Scientist: How does the starting design, a 93-residue minibinder, sit on this RanBP2-type domain-containing protein from Fusarium?

Target: MAEKKPAPTIKVRDNLLYWKCNQTLQDNSTCGSFNEIKFNQCKDCKSRRGVGDDGTDAYGTKIAKLVSVNNTKGEELWQYNTEE

Starting binder: SLSIAELKKELSEAIDEFITYLVELMETLGMDKKEIKEFKKAAEENPKGKVKIIFKGWEKVRKKAKKNDEGKPIAIKLGKIYMKIMELESKLN

A model of the two together, with the target as the first chain:
């Protein structure tokens, strides 16, 4: 059916519930913390979510990637894996 | 912060909890008891590959569970434990 990813969007879908922090830490490891979508600061490393972080559903499955952040407008663009 | 020994203990406990709820889900979905026993034995007999085995078992049933009223709450619990396992493994690197 759908063979192409949807365009990036500011919409936070109902099933986008968590985000995984992919911040590189001082020891070169990846943070890897899962955070509720309503919080934009990682609970573990304290970084603001940024380009390259993953969006997940209630089950921890990656459904989106954060591809752009506009801090002035507070807008974030999510690239979802599939159409709704 | 937790020591390496404490993180390993928490990881072991989370894996055991995941298996417990995964078996409960398999039973709720009506899987054959022999298949469930063979899955448990495969995970136990392969401690190095245990996490990979249990995550494959989760992937196999996750979609069915989301469409089953009795299975869906168990699947939500499994999702949370899955994320906890992933976090603990990341901290142990």
């Amino acid at each position: 059916m759908a063979e192409k990813k949807p365009a990036p969007t500011i919409k936070v879908r109902d099933n986008l519930l968590y985000w995984k922090c992919n911040q590189t830490l001082q020891d070169n490891s990846t943070c890897g913390s899962f955070n509720e979508i309503k919080f934009n600061q990682c609970k573990d490393c304290k970084s603001r979510r940024g380009v390259g972080d993953d969006g997940t559903d209630a089950y921890g499955t990656k459904i989106a990637k954060l591809v752009s952040v506009n801090n002035t407008k507070g807008e974030e663009l999510w690239q979802y894996n599939t159409e709704e | 912060s937790l020591s390496i020994a404490e993180l390993k203990k928490e990881l072991s406990e989370a894996i055991d909890e995941f298996i417990t709820y995964l078996v409960e889900l398999m039973e709720t979905l009506g899987m054959d008891k022999k298949e469930i026993k063979e899955f448990k034995k495969a995970a136990e007999e392969n401690p190095k590959g245990k996490v990979k085995i249990i995550f494959k078992g989760w992937e196999k049933v996750r979609k069915k569970a989301k469409k089953n009223d009795e299975g869906k709450p168990i699947a939500i619990k499994l999702g949370k434990i899955y994320m906890k396992i992933m976090e603990l493994e990341s901290k142990l690197n």

Colleague: Its third and fourth helices gather around the target's Tyr59, and the fourth continues across the strand carrying Phe34 toward Lys43 and Asp44. All structures and binding effects here are computed, not measured.

Scientist: True or false: the candidate with binder replacements A75M and E87L is predicted to bind less tightly than the start.

Colleague: True, far less. Originally, Ala75 rests against target Tyr59, while Glu87 hydrogen-bonds to the target's Phe34 backbone and pairs with its Lys43. Leucine can do neither, but the candidate has no reliable placement, so its contacts can't be read.

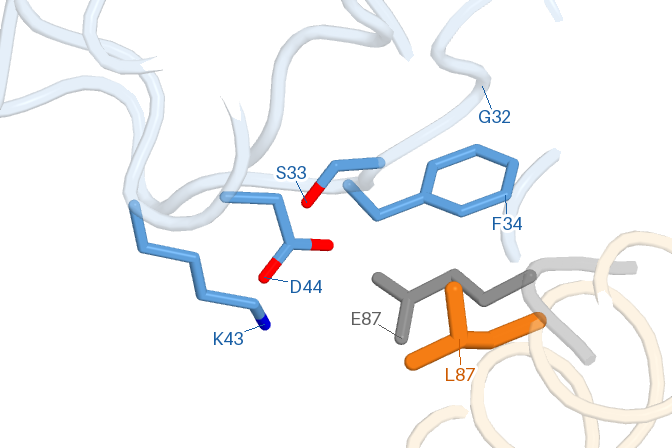
E87L near target Phe34, Lys43 and Asp44, with the old side chain gray, the new one orange and target residues blue. Here and below, any dashes link polar atoms that lie close in one sampled model; the text counts only contacts that most of the models share.

Scientist: Is predicted binding lower or higher after R62E and K91L?

Colleague: Much lower. Glu62 keeps arginine's hydrogen bond to target Thr61 but brings negative charge near target Asp57. Leu91 gives up lysine's salt bridge to target Asp44, and binder Ser90 loses a backbone partner. Either replacement could be responsible.

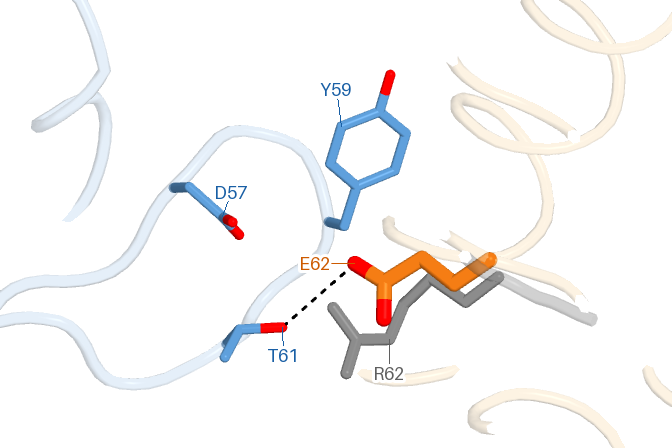
R62E beside target Asp57, Tyr59 and Thr61.

Scientist: Would R62V with S90N be a predicted gain or loss?

Colleague: A gain, making this the best design so far. Val62 trades the Thr61 hydrogen bond for contact with target Tyr59, whose ring plausibly suits a nonpolar neighbor. Asn90, like serine, bonds to the backbone of target Thr30 and Cys31. Binder Glu87 also no longer crowds the like-charged target Asp44.

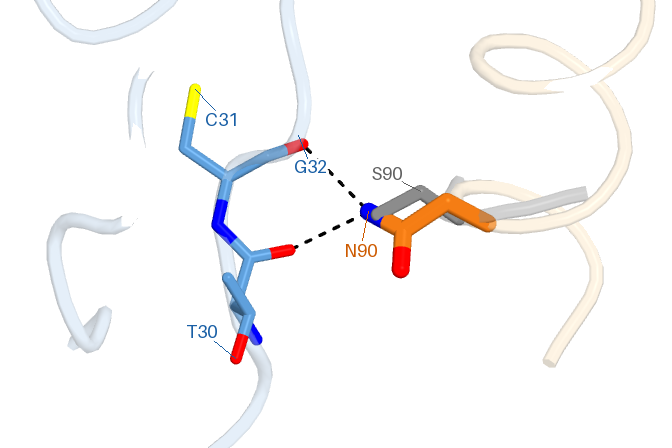
S90N beside target Thr30, Cys31 and Gly32.

Scientist: From there, do Y82L and M83L improve predicted binding, or are they a liability?

Colleague: A liability. Tyr82 lies against target Gly60, whereas Leu82 only grazes Tyr59. Leu83 retains methionine's contacts with target Tyr18, Phe34 and Gly60. A broad ring may cover the exposed glycine better, though the altered shape at 83 could also matter.

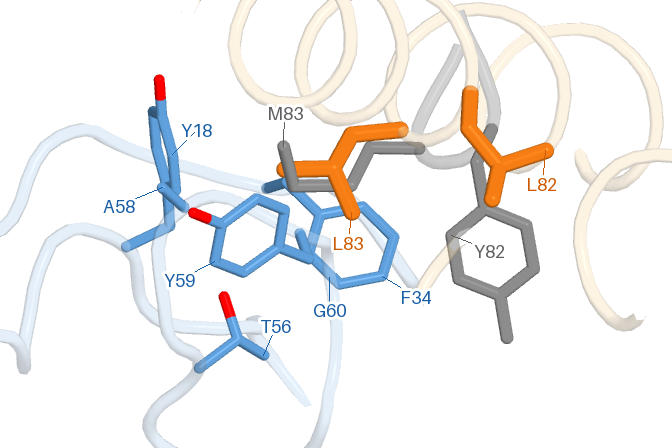
Y82L and M83L near target Tyr18, Phe34, Tyr59 and Gly60.

Scientist: True or false: E87L with K91M is expected to bind less tightly than the best design so far.

Colleague: True, by a wide margin. Leu87 rests on target Gly32, abandoning Ser33, Phe34 and Lys43, while Met91 loses lysine's hold on Asp44. Nonpolar side chains seem ill suited to this charged patch.

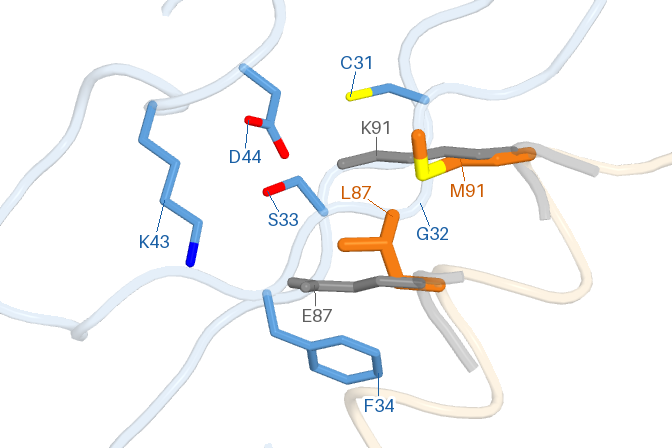
E87L and K91M near target Gly32, Phe34, Lys43 and Asp44.

Scientist: Is modelled binding lower or higher with M86F and E87N?

Colleague: Far lower. Phe86 keeps methionine's contact with target Phe34 and adds Lys20. Asn87 preserves the Phe34 backbone bond but loses the Lys43 salt bridge and its packing against Phe34, while binder Asn90 lets go of target Thr30. Hydrogen bonding at 87 may be insufficient without charge, or the ring at 86 may interfere.

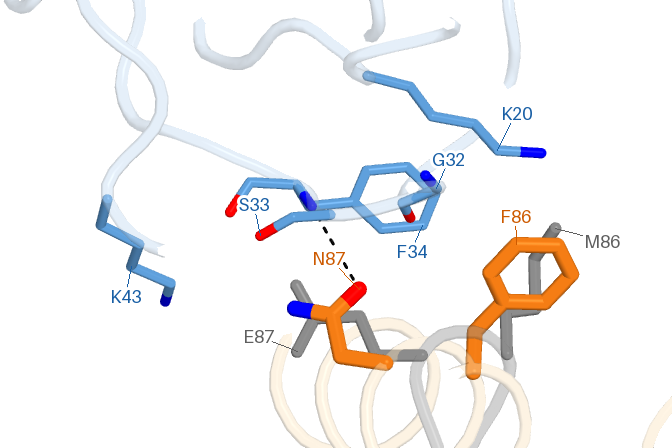
M86F and E87N near target Lys20, Phe34 and Lys43.

Scientist: Would Y82Q with M83E be a computed gain or loss?

Colleague: A large loss, with no dependable binding arrangement. Tyr82 covers target Gly60, and Met83 nestles among Tyr18, Phe34 and Gly60. Polar groups, especially a charge, are probably costly to bury there.

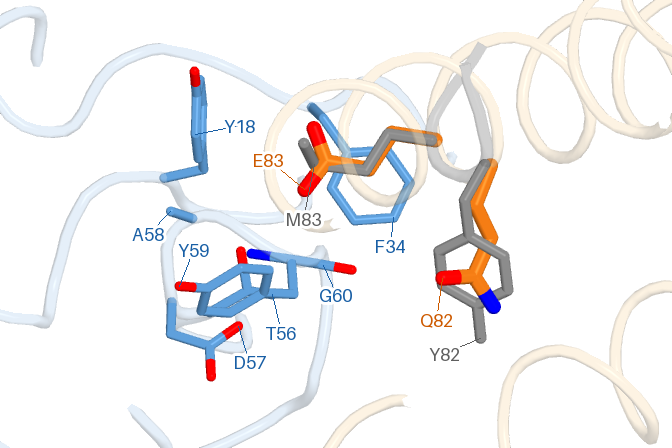
Y82Q and M83E, overlaid on the earlier design's pose, near target Tyr18, Phe34 and Gly60.

Scientist: Do W58I and V62F help predicted binding, or hurt it?

Colleague: They hurt it. Ile58 loses tryptophan's contact with target Tyr59, although Phe62 still meets that ring. Binder Ala75 and Tyr82 lose their contacts too, and Glu87 again nears target Asp44, suggesting that the wider fit shifts.

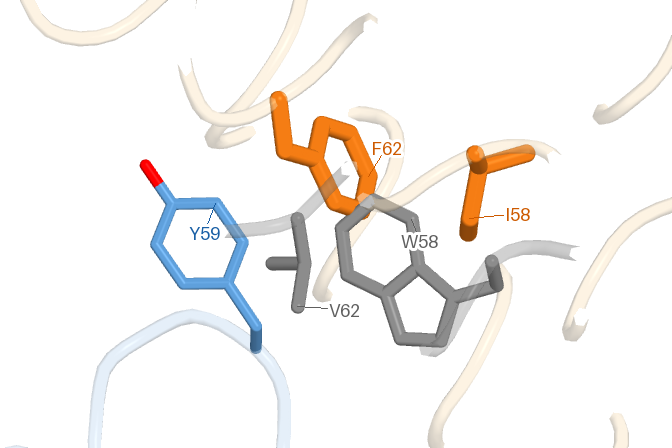
W58I and V62F around target Tyr59.

Scientist: True or false: G57A with K72Q is predicted to bind less tightly than the best design so far.

Colleague: False; it's predicted to bind more tightly, and both replacements carry forward. The contacts don't explain why: binder position 57 makes no lasting contact, and Gln72, like lysine, only brushes target Tyr59. Alanine may steady the third helix better than flexible glycine.

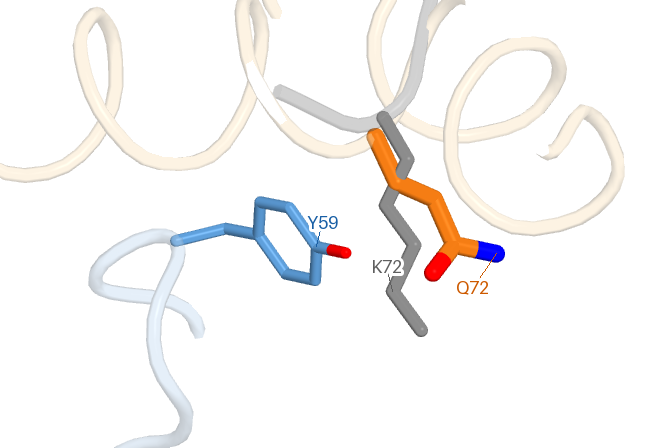
K72Q near target Tyr59.

Scientist: On that design, is expected binding lower or higher after K50A and W58H?

Colleague: Lower. Binder position 50 stays off the target, while His58 merely skims target Tyr59, which tryptophan rests against. The smaller, more polar ring probably covers it less well.

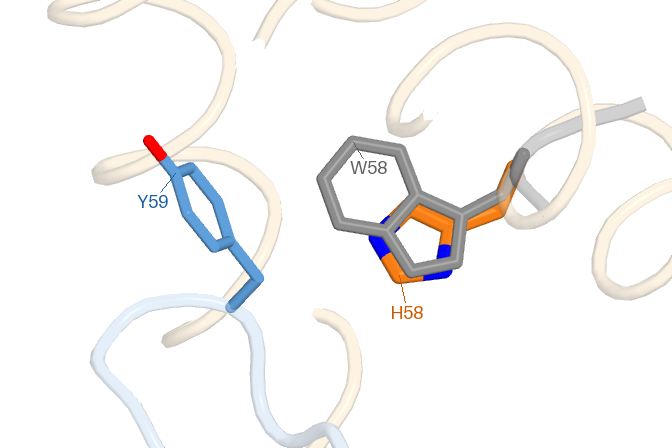
W58H beside target Tyr59.

Scientist: Would E38D with K50A be a predicted gain or loss?

Colleague: Neither, so the pair isn't kept. Neither position holds the target, before or after. Since K50A appears tolerated here, W58H is the likelier cause of the previous drop.

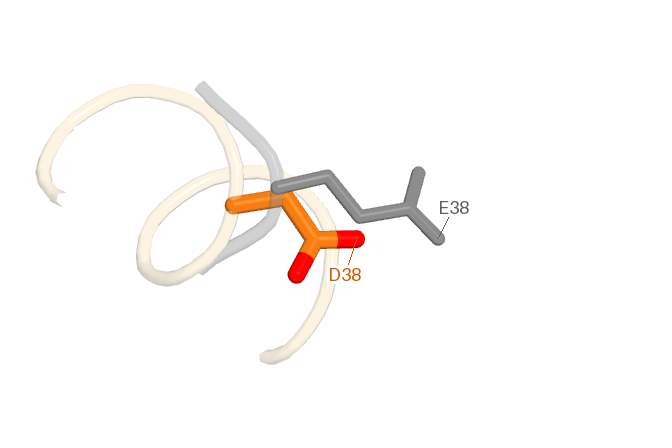
E38D, with no target residue close enough to draw.

Scientist: Do I76M and E87L improve modelled binding, or are they a liability?

Colleague: A serious liability. Met76 maintains isoleucine's contact with target Tyr59, but Leu87 again settles on Gly32, without the Phe34 backbone bond or Lys43 salt bridge. E87L accompanies large drops with different partners, which implicates it without isolating it.

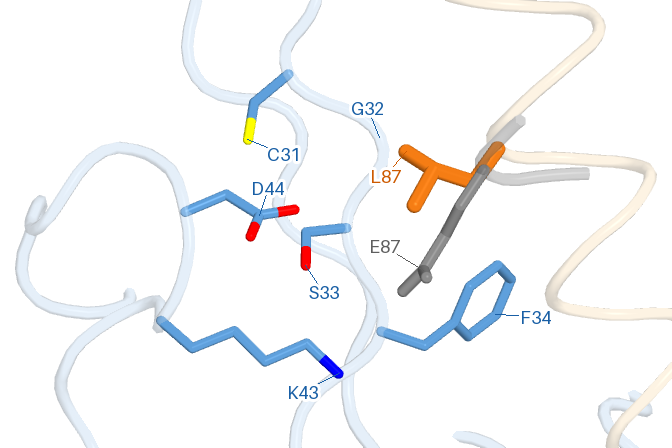
E87L near target Gly32, Ser33, Phe34 and Lys43.

Scientist: True or false: I15V with E44K is predicted to bind less tightly than the best design so far.

Colleague: False; predicted binding is roughly equal, and the design stays unchanged. These positions, in the binder's first and second helices, never engage the target, which may be why even a charge reversal passes unnoticed.

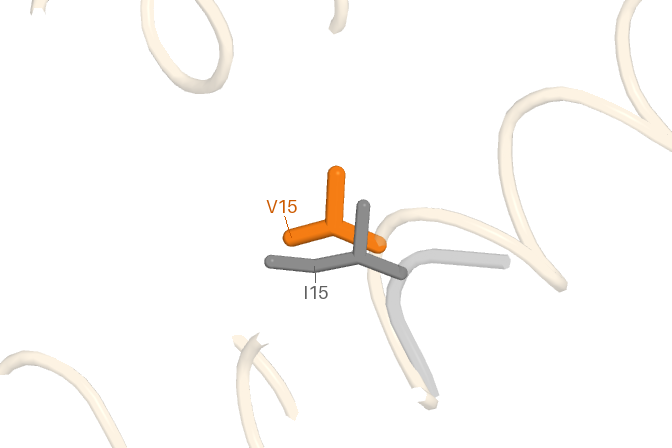
I15V, with no target residue near enough to show.

Scientist: Is computed binding lower or higher after K63G and L78A?

Colleague: Essentially the same, so neither is adopted. Both lie in the binder's contacting helices, yet neither holds the target with its old or new side chain. Trimming them apparently removes nothing the interface needs.

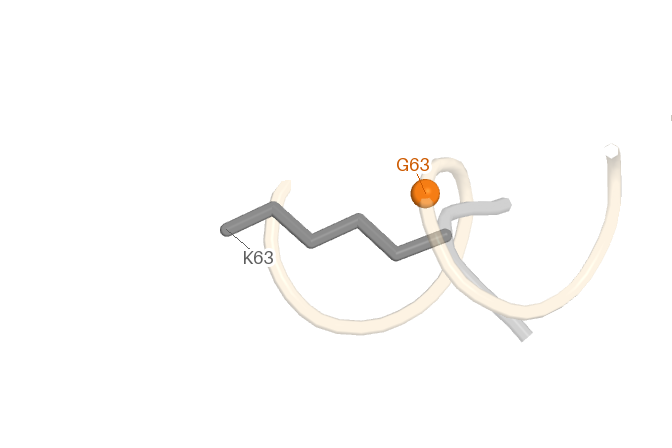
K63G, with no target residue within drawing range.

Scientist: Would K80I with M86R be an expected gain or loss?

Colleague: Neither one, and they aren't retained. Ile80, like lysine, only grazes target Tyr18 and Ala58. Arg86 still lies against target Phe34, despite approaching the positive Lys20. Its long hydrocarbon stem may stand in for methionine.

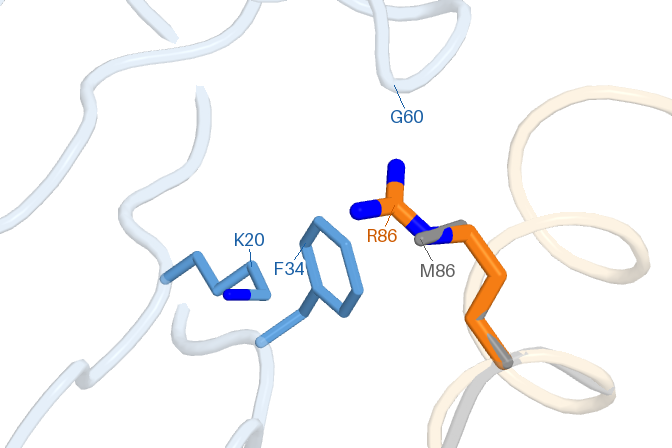
M86R near target Lys20, Phe34 and Gly60.

Scientist: Do Q72F and I76F improve predicted binding, or are they a liability?

Colleague: A major liability. Phe72 touches target Tyr59 as lightly as glutamine does, while Phe76 meets Ala58 instead of Tyr59. The ring may be too bulky for isoleucine's place, though the replacements can't be separated.

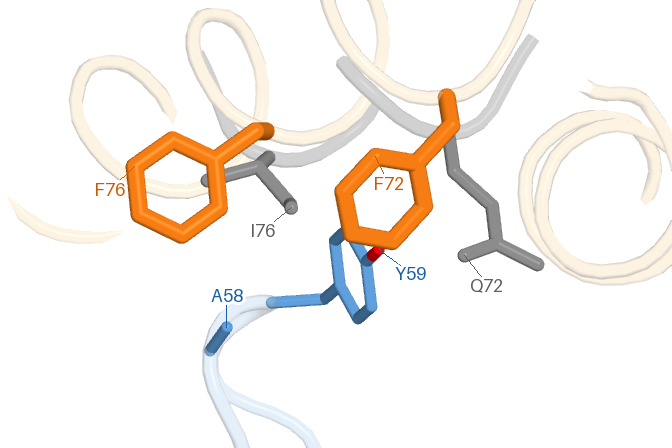
Q72F and I76F near target Ala58 and Tyr59.

Scientist: Which design is best overall?

Colleague: The one carrying R62V, S90N, G57A and K72Q. It is predicted to bind better than the start, with a confidently modelled interface.

Final binder: SLSIAELKKELSEAIDEFITYLVELMETLGMDKKEIKEFKKAAEENPKGKVKIIFKAWEKVVKKAKKNDEGQPIAIKLGKIYMKIMELENKLN

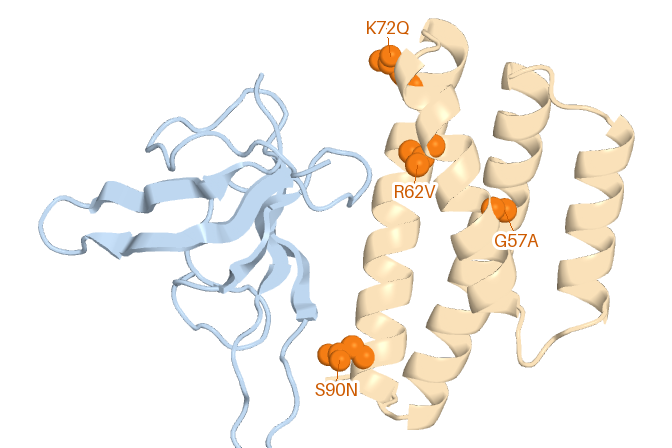
The final complex, with the target pale blue, the binder pale orange and side chains differing from the start as orange spheres.

Scientist: What does this target want from a binder?

Colleague: The predictions favor enclosing target Tyr59 with a large aromatic at binder position 58 and aliphatic side chains: Val62, Ala75, Ile76 and the stem of Lys66, which also pairs with target Asp57. They favor binder Tyr82 over target Gly60, nonpolar Met83 against Tyr18 and Phe34, and a long, flexible side chain at 86.

At the polar end, they favor binder Glu87 for the target's Lys43 and Phe34 backbone, Asn90 for its Thr30 and Cys31 backbone, and Lys91 for its Asp44.

Because replacements come in pairs, individual blame is inferred. Still, the predictions argue against removing the charges at 87 and 91, shrinking 58, making 82 and 83 polar, putting an acid at 62, or adding rings at 72 and 76.